Mutating a minibinder against a DUF1285 protein

The starting design was a 65-residue minibinder, modelled with its second and third helices lying against a DUF1285 domain-containing protein from Gammaproteobacteria.

Target: MSLEQMLRALEQTDRAPTERWDPPYCGEIPLVIKANGDWFYQGSLIKRQKLVKLFASVLSRENDDYFLITPAEKVKIQVEDAPFVITQWHWQEGAKPAVMILTSNIGEQVPLAKSHPLLLHHQVPYVDMGKGLLAKVHRNVLYQWAEFAEAEFQFGVTQYLISSAGEKFVIGSDNMSC

Starting binder: QESPYEKMKKRLEELKKKNPKLNFLVEALIEVVEDDEEDFDEDDEEDFEIFLSFLEKAAEKLEKQ

The predicted pose of the binder on its target:
Amino acid sequence: MSLEQMLRALEQTDRAPTERWDPPYCGEIPLVIKANGDWFYQGSLIKRQKLVKLFASVLSRENDDYFLITPAEKVKIQVEDAPFVITQWHWQEGAKPAVMILTSNIGEQVPLAKSHPLLLHHQVPYVDMGKGLLAKVHRNVLYQWAEFAEAEFQFGVTQYLISSAGEKFVIGSDNMSC
Amino acid sequence: QESPYEKMKKRLEELKKKNPKLNFLVEALIEVVEDDEEDFDEDDEEDFEIFLSFLEKAAEKLEKQ
């Protein structure tokens, strides 16, 4: 099994084929994804994770805007920071090279790899969960990674990196001078 | 007296009849509701109402096209 085939097999996401639909824009609804990953409708928390997963399955991003998309309509929602949060991680057993599996607050899993890269935005690490839908790395996860991250000093900056799927990802730096 | 589960199932089955384009999503929602049959209460009904209202509005727009 190739690395690419293994990485595809390790992905556990449940997404509707929203790219196949081109419905009319039908306005905004009072649905907000909070920075901590909680979903609120008209100020009330949506308590059921299974229902949150269903909403997430029709979530789409266009530039910095977020929508729920059905074959009949597209509605805009609000997202405070990123729609997801990485809350857990583990090493895939027997993978060579080593592959880190990331778990989101809604229970989806992706391998940390080129296909789901870790990216810094304003020195905060995010993971692309697919099609530009980002998951913010929870500070507890970042602290755990920091315990084994490798430091590299280049151009006046110390960068901290972790490796997965044969790639290195920067999780932070000590110096942000311009 | 209809349970919250029975009320929700009834609305979903009616929505399924109205609009084939939405059946993919309606069937997914039915599956979630059926997985929770034994634990489905009034708090659950409120949470599912949000997604169901979204789908019902979509069905209304499809009928007018």
């Amino acid at each position: 099994m190739s690395l690419e085939q293994m990485l595809r097999a390790l992905e556990q996401t449940d997404r509707a084929p929203t790219e196949r639909w081109d419905p009319p824009y039908c306005g905004e609804i009072p649905l907000v994804i909070k920075a901590n990953g909680d979903w609120f409708y008209q100020g009330s928390l949506i308590k059921r994770q299974k229902l949150v997963k269903l909403f997430a399955s029709v979530l789409s991003r266009e530039n910095d805007d977020y929508f729920l998309i059905t074959p009949a309509e597209k509605v805009k929602i609000q997202v405070e920071d990123a729609p997801f949060v990485i809350t857990q991680w583990h090493w895939q057993e027997g993978a060579k090279p080593a592959v880190m599996i990331l778990t989101s607050n809604i229970g989806e899993q992706v391998p940390l790899a080129k296909s789901h890269p870790l990216l810094l935005h304003h020195q905060v690490p995010y993971v692309d969960m697919g099609k530009g839908l980002l998951a913010k790395v929870h500070r507890n996860v970042l602290y755990q990674w920091a315990e084994f991250a490798e430091a590299e000093f280049q151009f006046g900056v110390t960068q901290y990196l972790i490796s997965s799927a044969g790639e290195k990802f920067v999780i932070g730096s000590d110096n942000m001078s311009c | 007296q209809e349970s919250p589960y029975e009320k929700m199932k009834k609305r979903l089955e009616e929505l399924k009849k109205k609009n084939p384009k939405l059946n993919f999503l309606v069937e997914a929602l039915i599956e979630v509701v059926e997985d929770d049959e034994e634990d489905f209460d009034e708090d659950d009904e409120e949470d599912f109402e949000i997604f169901l209202s979204f789908l019902e509005k979509a069905a209304e727009k499809l009928e007018k096209q």

The binder's L25, L29, F48 and F51 covered a hydrophobic patch formed by the target's L51, L54, F55 and V58. On one side, binder D36, D44 and D47 gathered around the target loop carrying K47 and R48. On the other, binder F54 lay against target L68, T70, E73 and V75, and binder F24 reached target A16, P17 and W21. All structures and binding effects here were computed, and none was measured in a laboratory.

According to the structural model, the first step, L22V+L62Y, left binding about the same. The shorter V22 only grazed target P71, Y62 gave up leucine's contact with target A72, and binder K61 lost its salt bridge to target E73. These contacts appeared to matter little, and the starting design remained the running best.

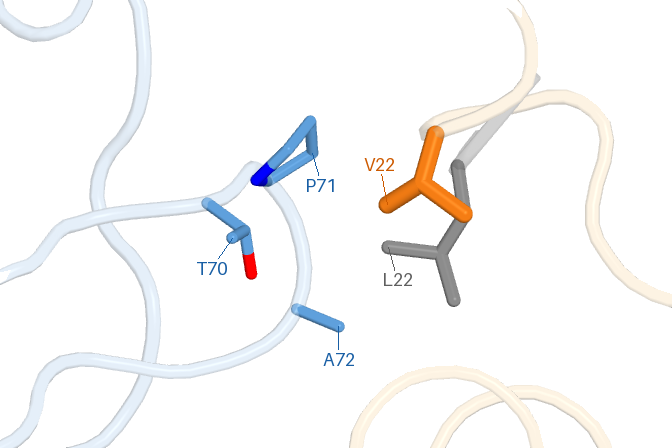
L22V near target T70, P71 and A72, with the old side chain gray, the new one orange and target residues blue. Dashes in these pictures mark polar contacts in a single prediction; the discussion ignores those that don't recur across predictions.

In step two, D43E+D47E rendered the binder more potent in the prediction. Glutamate reaches one carbon farther than aspartate. E43 formed a salt bridge with target K47, which D43 had hardly reached, while E47 kept a hydrogen bond to that lysine's backbone and added packing against target K47 and L51. Extra reach plausibly helped, though neither mutation was tested alone. Both were kept.

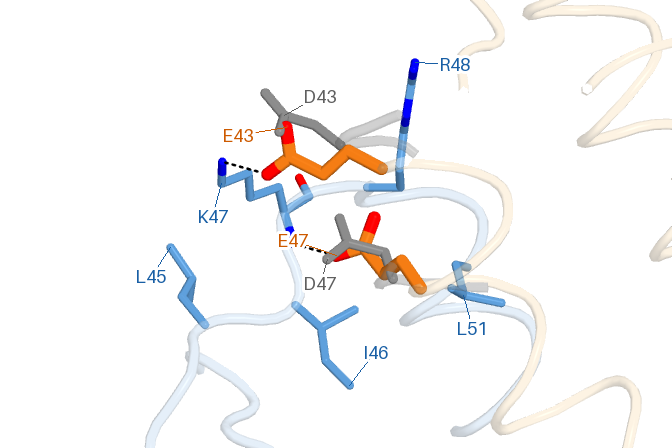
D43E and D47E beside target I46, K47, R48 and L51.

With K21E, the binder's predicted hold tightened. K21 had no steady contact and E21 merely brushed target P71, so local contacts did not explain the gain. Elsewhere, binder E47 regained a hydrogen bond to the backbone of target R48. The mutation joined the running best.

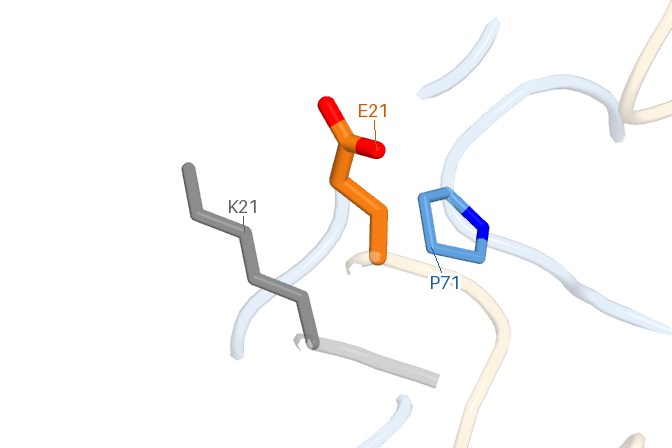
K21E near target P71.

Per the model, E47Y probably boosted affinity. Tyrosine gave up the hydrogen bonds to the backbone of target K47 and R48 and packed against target Y41, I46 and L51, suggesting that this spot could also reward an aromatic ring. Binder E43 lost its salt bridge, while E21 gained a hydrogen bond to target W21. Y47 was carried forward.

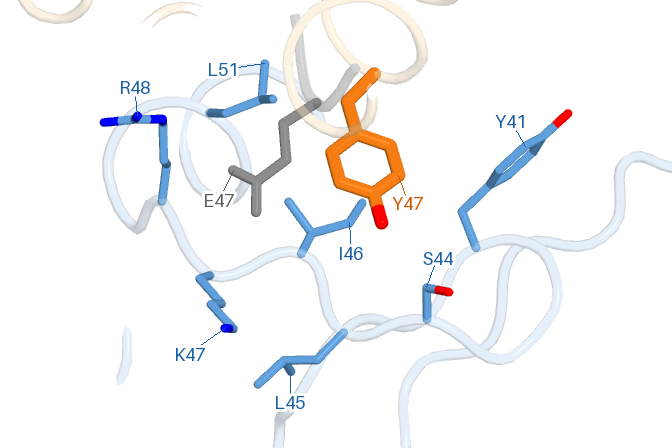
E47Y among target Y41, I46, K47, R48 and L51.

After D44M+I50K, the binder was expected to bind far more loosely, and the model could not place it reliably. Binder D44 had formed a salt bridge with target R48, and I50 had rested on target Y41 and F55. Putting a charge against those rings may have been costly, but the effects could not be separated. Both mutations were dropped.

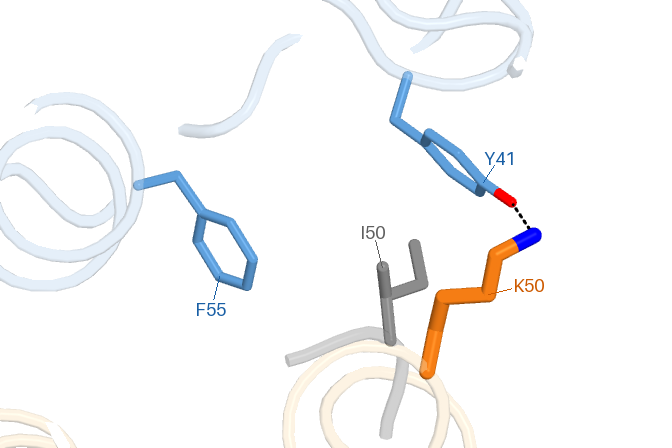
I50K with target Y41 and F55.

The V32L variant, set against the running best, was a weaker binder in the model. Leucine packed against target K50 and L51 just as valine had, leaving no obvious cause. Its different branching may have fitted less well, and valine stayed.

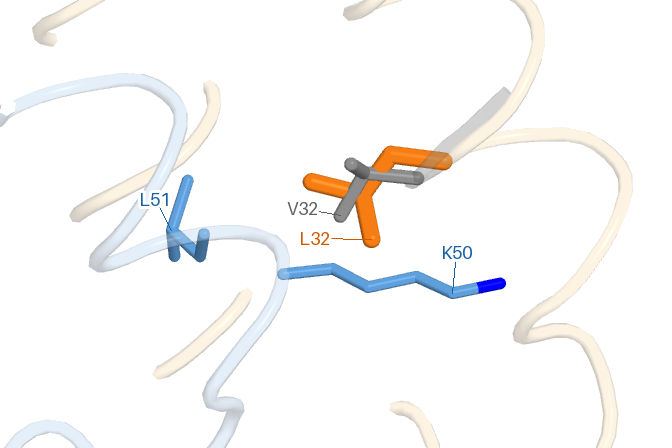
V32L against target K50 and L51.

According to the structural model, D36Q+F51E+F54M+K57R sharply decreased binding, leaving the binder's position uncertain. Binder D36 and K57 had made salt bridges to target R48 and E73, and both phenylalanines had packed against the target. F51E was a natural suspect, since it put a charge where a ring had met target L54, F55 and V58. The set was discarded.

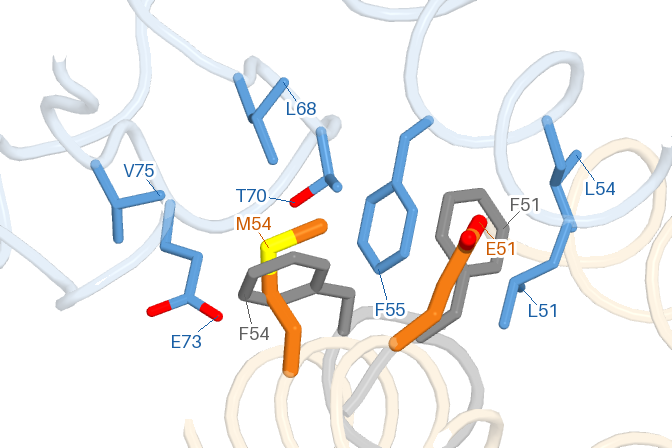
F51E and F54M with target L51, L54, F55, L68, T70, E73 and V75.

In step eight, L29Y+D36T+D44T+A58S made the binder much less potent in the prediction. Y29 still touched target L54, and S58 gained hydrogen bonds to target T70 and E73. Both threonines stayed in contact with target R48 but could not form the aspartates' salt bridges, although binder D39 picked one up. No single cause stood out, and none of these mutations was kept.

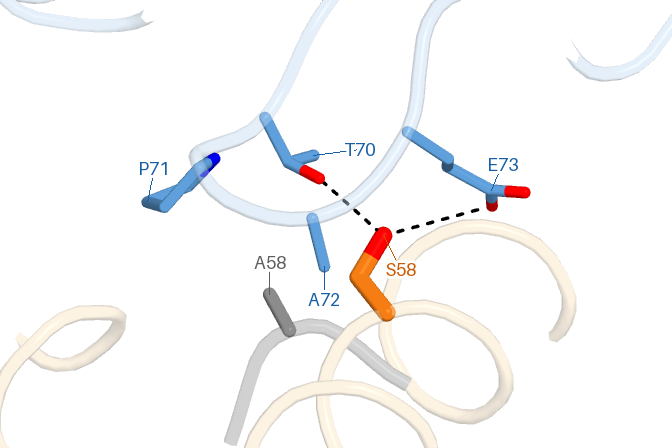
A58S beside target T70, P71, A72 and E73.

With K57S, the modelled hold loosened greatly. The lysine's salt bridge to target E73 became a serine hydrogen bond, and the binder lost distant contacts with target D14, W21 and L51. In this design, the swap seemed to disturb more than one charge pair. The running best was unchanged.

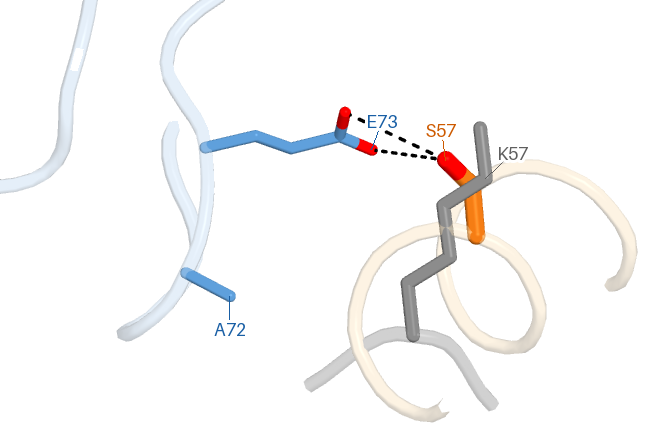
K57S near target A72 and E73.

Per the model, V32I+D44A+Y47E+K57S probably raised affinity. I32 packed against target K50 and L54. A44 lost the salt bridge to target R48, but the restored E47 made one and recovered its backbone hydrogen bonds, while binder E43 paired with target K47 again. S57 hydrogen-bonded to target E73, as it had when it did badly alone, so its effect apparently depended on the surrounding sequence. All four mutations entered the running best.

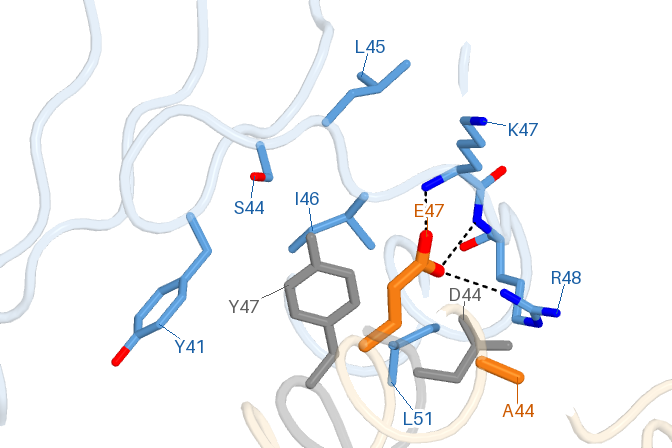
Y47E and D44A near target Y41, I46, K47, R48 and L51.

After F51L, the binder likely bound far more loosely in the model. The leucine still touched target L54 and F55 but no longer packed against target L51. Hydrophobicity alone was apparently not enough, and the broad ring may have been needed to cover this patch. Phenylalanine stayed.

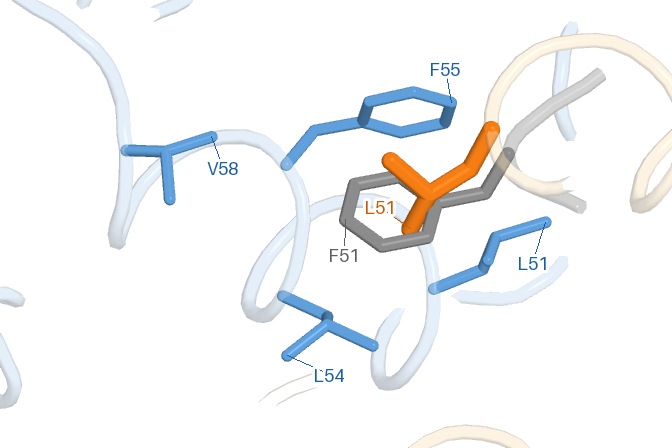
F51L against target L51, L54, F55 and V58.

The L29A+A44P+E47D+S57D variant was predicted to be a much weaker binder than the running best. A29 scarcely reached target L54, and P44 and D57 made no steady contacts. D47 kept the backbone hydrogen bonds but lost the salt bridge to target R48. Proline can also strain a helix, and target E73 could have repelled D57, so there were several possible causes. The variant was set aside.

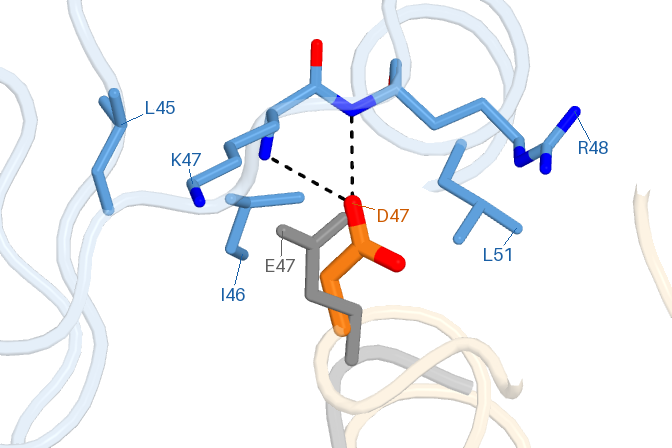
E47D beside target I46, K47, R48 and L51.

According to the structural model, A28G+D36S had little effect on binding. G28 and the neighboring L29 lost their packing on target L54, and S36 gave up the salt bridge to target R48. That bridge seemed dispensable here, perhaps because binder E47 also paired with the arginine. The running best stood.

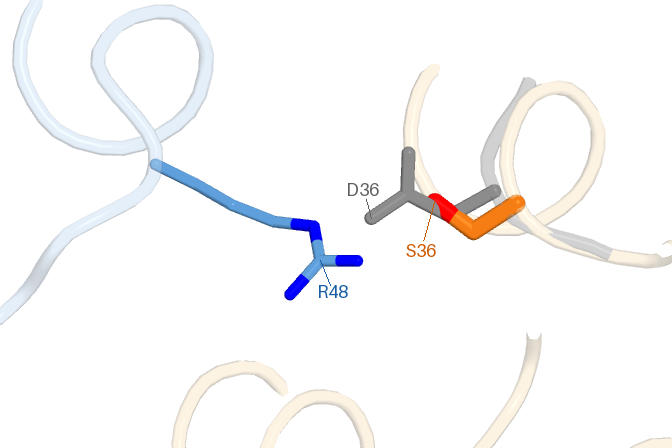
D36S near target R48.

In step fourteen, L22K+D35F+D41N+F54Y left the binder far less potent in the prediction. K22 still packed against target P71, F35 traded a salt bridge with target K50 for packing, and N41 lost a faint contact with target R48. Y54 kept target E73 and V75 but exchanged L68 and T70 for I29. Binder I50 also slipped off target I46 and F55. The loss could not be pinned on one mutation, and all were dropped.

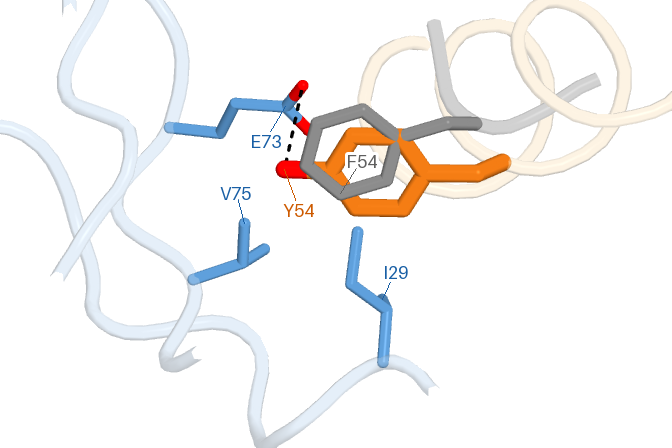
F54Y with target I29, E73 and V75, with the old binder laid onto the new pose.

With F48Y+F54L, the computed hold tightened. Y48 packed against target R48 and L51 as phenylalanine had. Binder L54 gave up the old ring's contacts and met target I29 instead, while binder L25 gained target W21 and T70. The smaller side chain may have let the helices settle differently, though neither mutation could be credited alone. The pair became part of the running best.

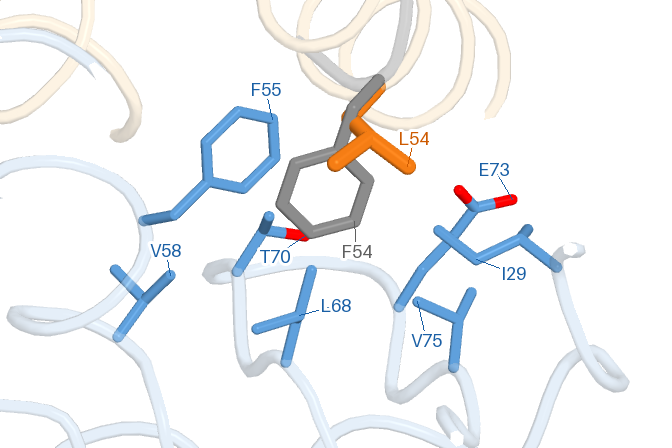
F54L among target I29, F55, V58, L68, T70, E73 and V75.

Per the model, F24A+L29V probably lowered affinity a great deal. A24 lost the ring's packing on target A16 and P17, whereas V29 still touched target L54. That pointed toward the missing ring, but every variant that replaced binder L29 had also fared badly. Neither mutation was kept.

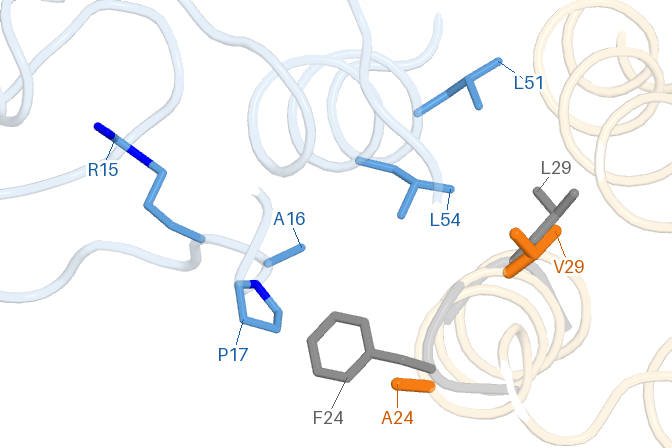
F24A and L29V near target R15, A16, P17, L51 and L54.

The best design overall came from step fifteen and carried K21E+V32I+D43E+D44A+D47E+F48Y+F54L+K57S. It was predicted to bind far better than the start, with a confidently modelled interface.

Final binder: QESPYEKMKKRLEELKKKNPELNFLVEALIEIVEDDEEDFDEEAEEEYEIFLSLLESAAEKLEKQ

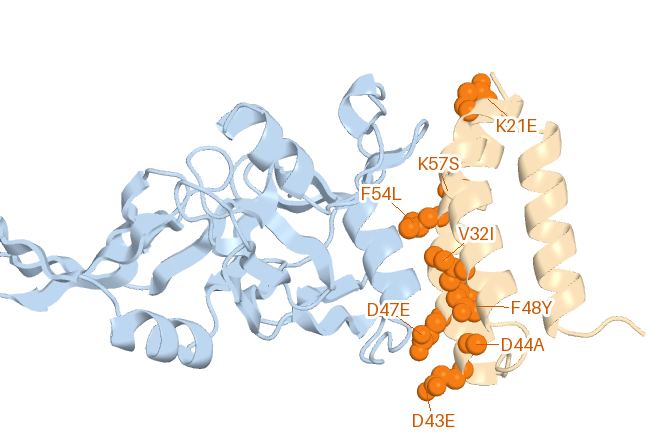
The final complex, with the target pale blue, the binder pale orange and side chains that differ from the start as orange spheres.

For this target, the predictions favored hydrophobic cover over its L51, L54 and F55. The clearest case was phenylalanine at binder position 51, where even leucine was costly. Binder F24, L29 and I50 also looked worth keeping, though they were only changed alongside other residues. Position 32 took the beta-branched valine or isoleucine, and tyrosine at 48 worked in combination with leucine at 54.

Around the target's K47 and R48, the predictions favored glutamates at binder positions 43 and 47, with tyrosine a workable alternative at 47. The salt bridges from binder D36 and D44 could each be spared in some combinations, and E21 helped for unclear reasons. The changes to avoid were shrinking binder F51, placing leucine at 32 and, on less direct evidence, putting charges against the hydrophobic patch. Serine at binder position 57, facing target E73, was favored only with accompanying mutations.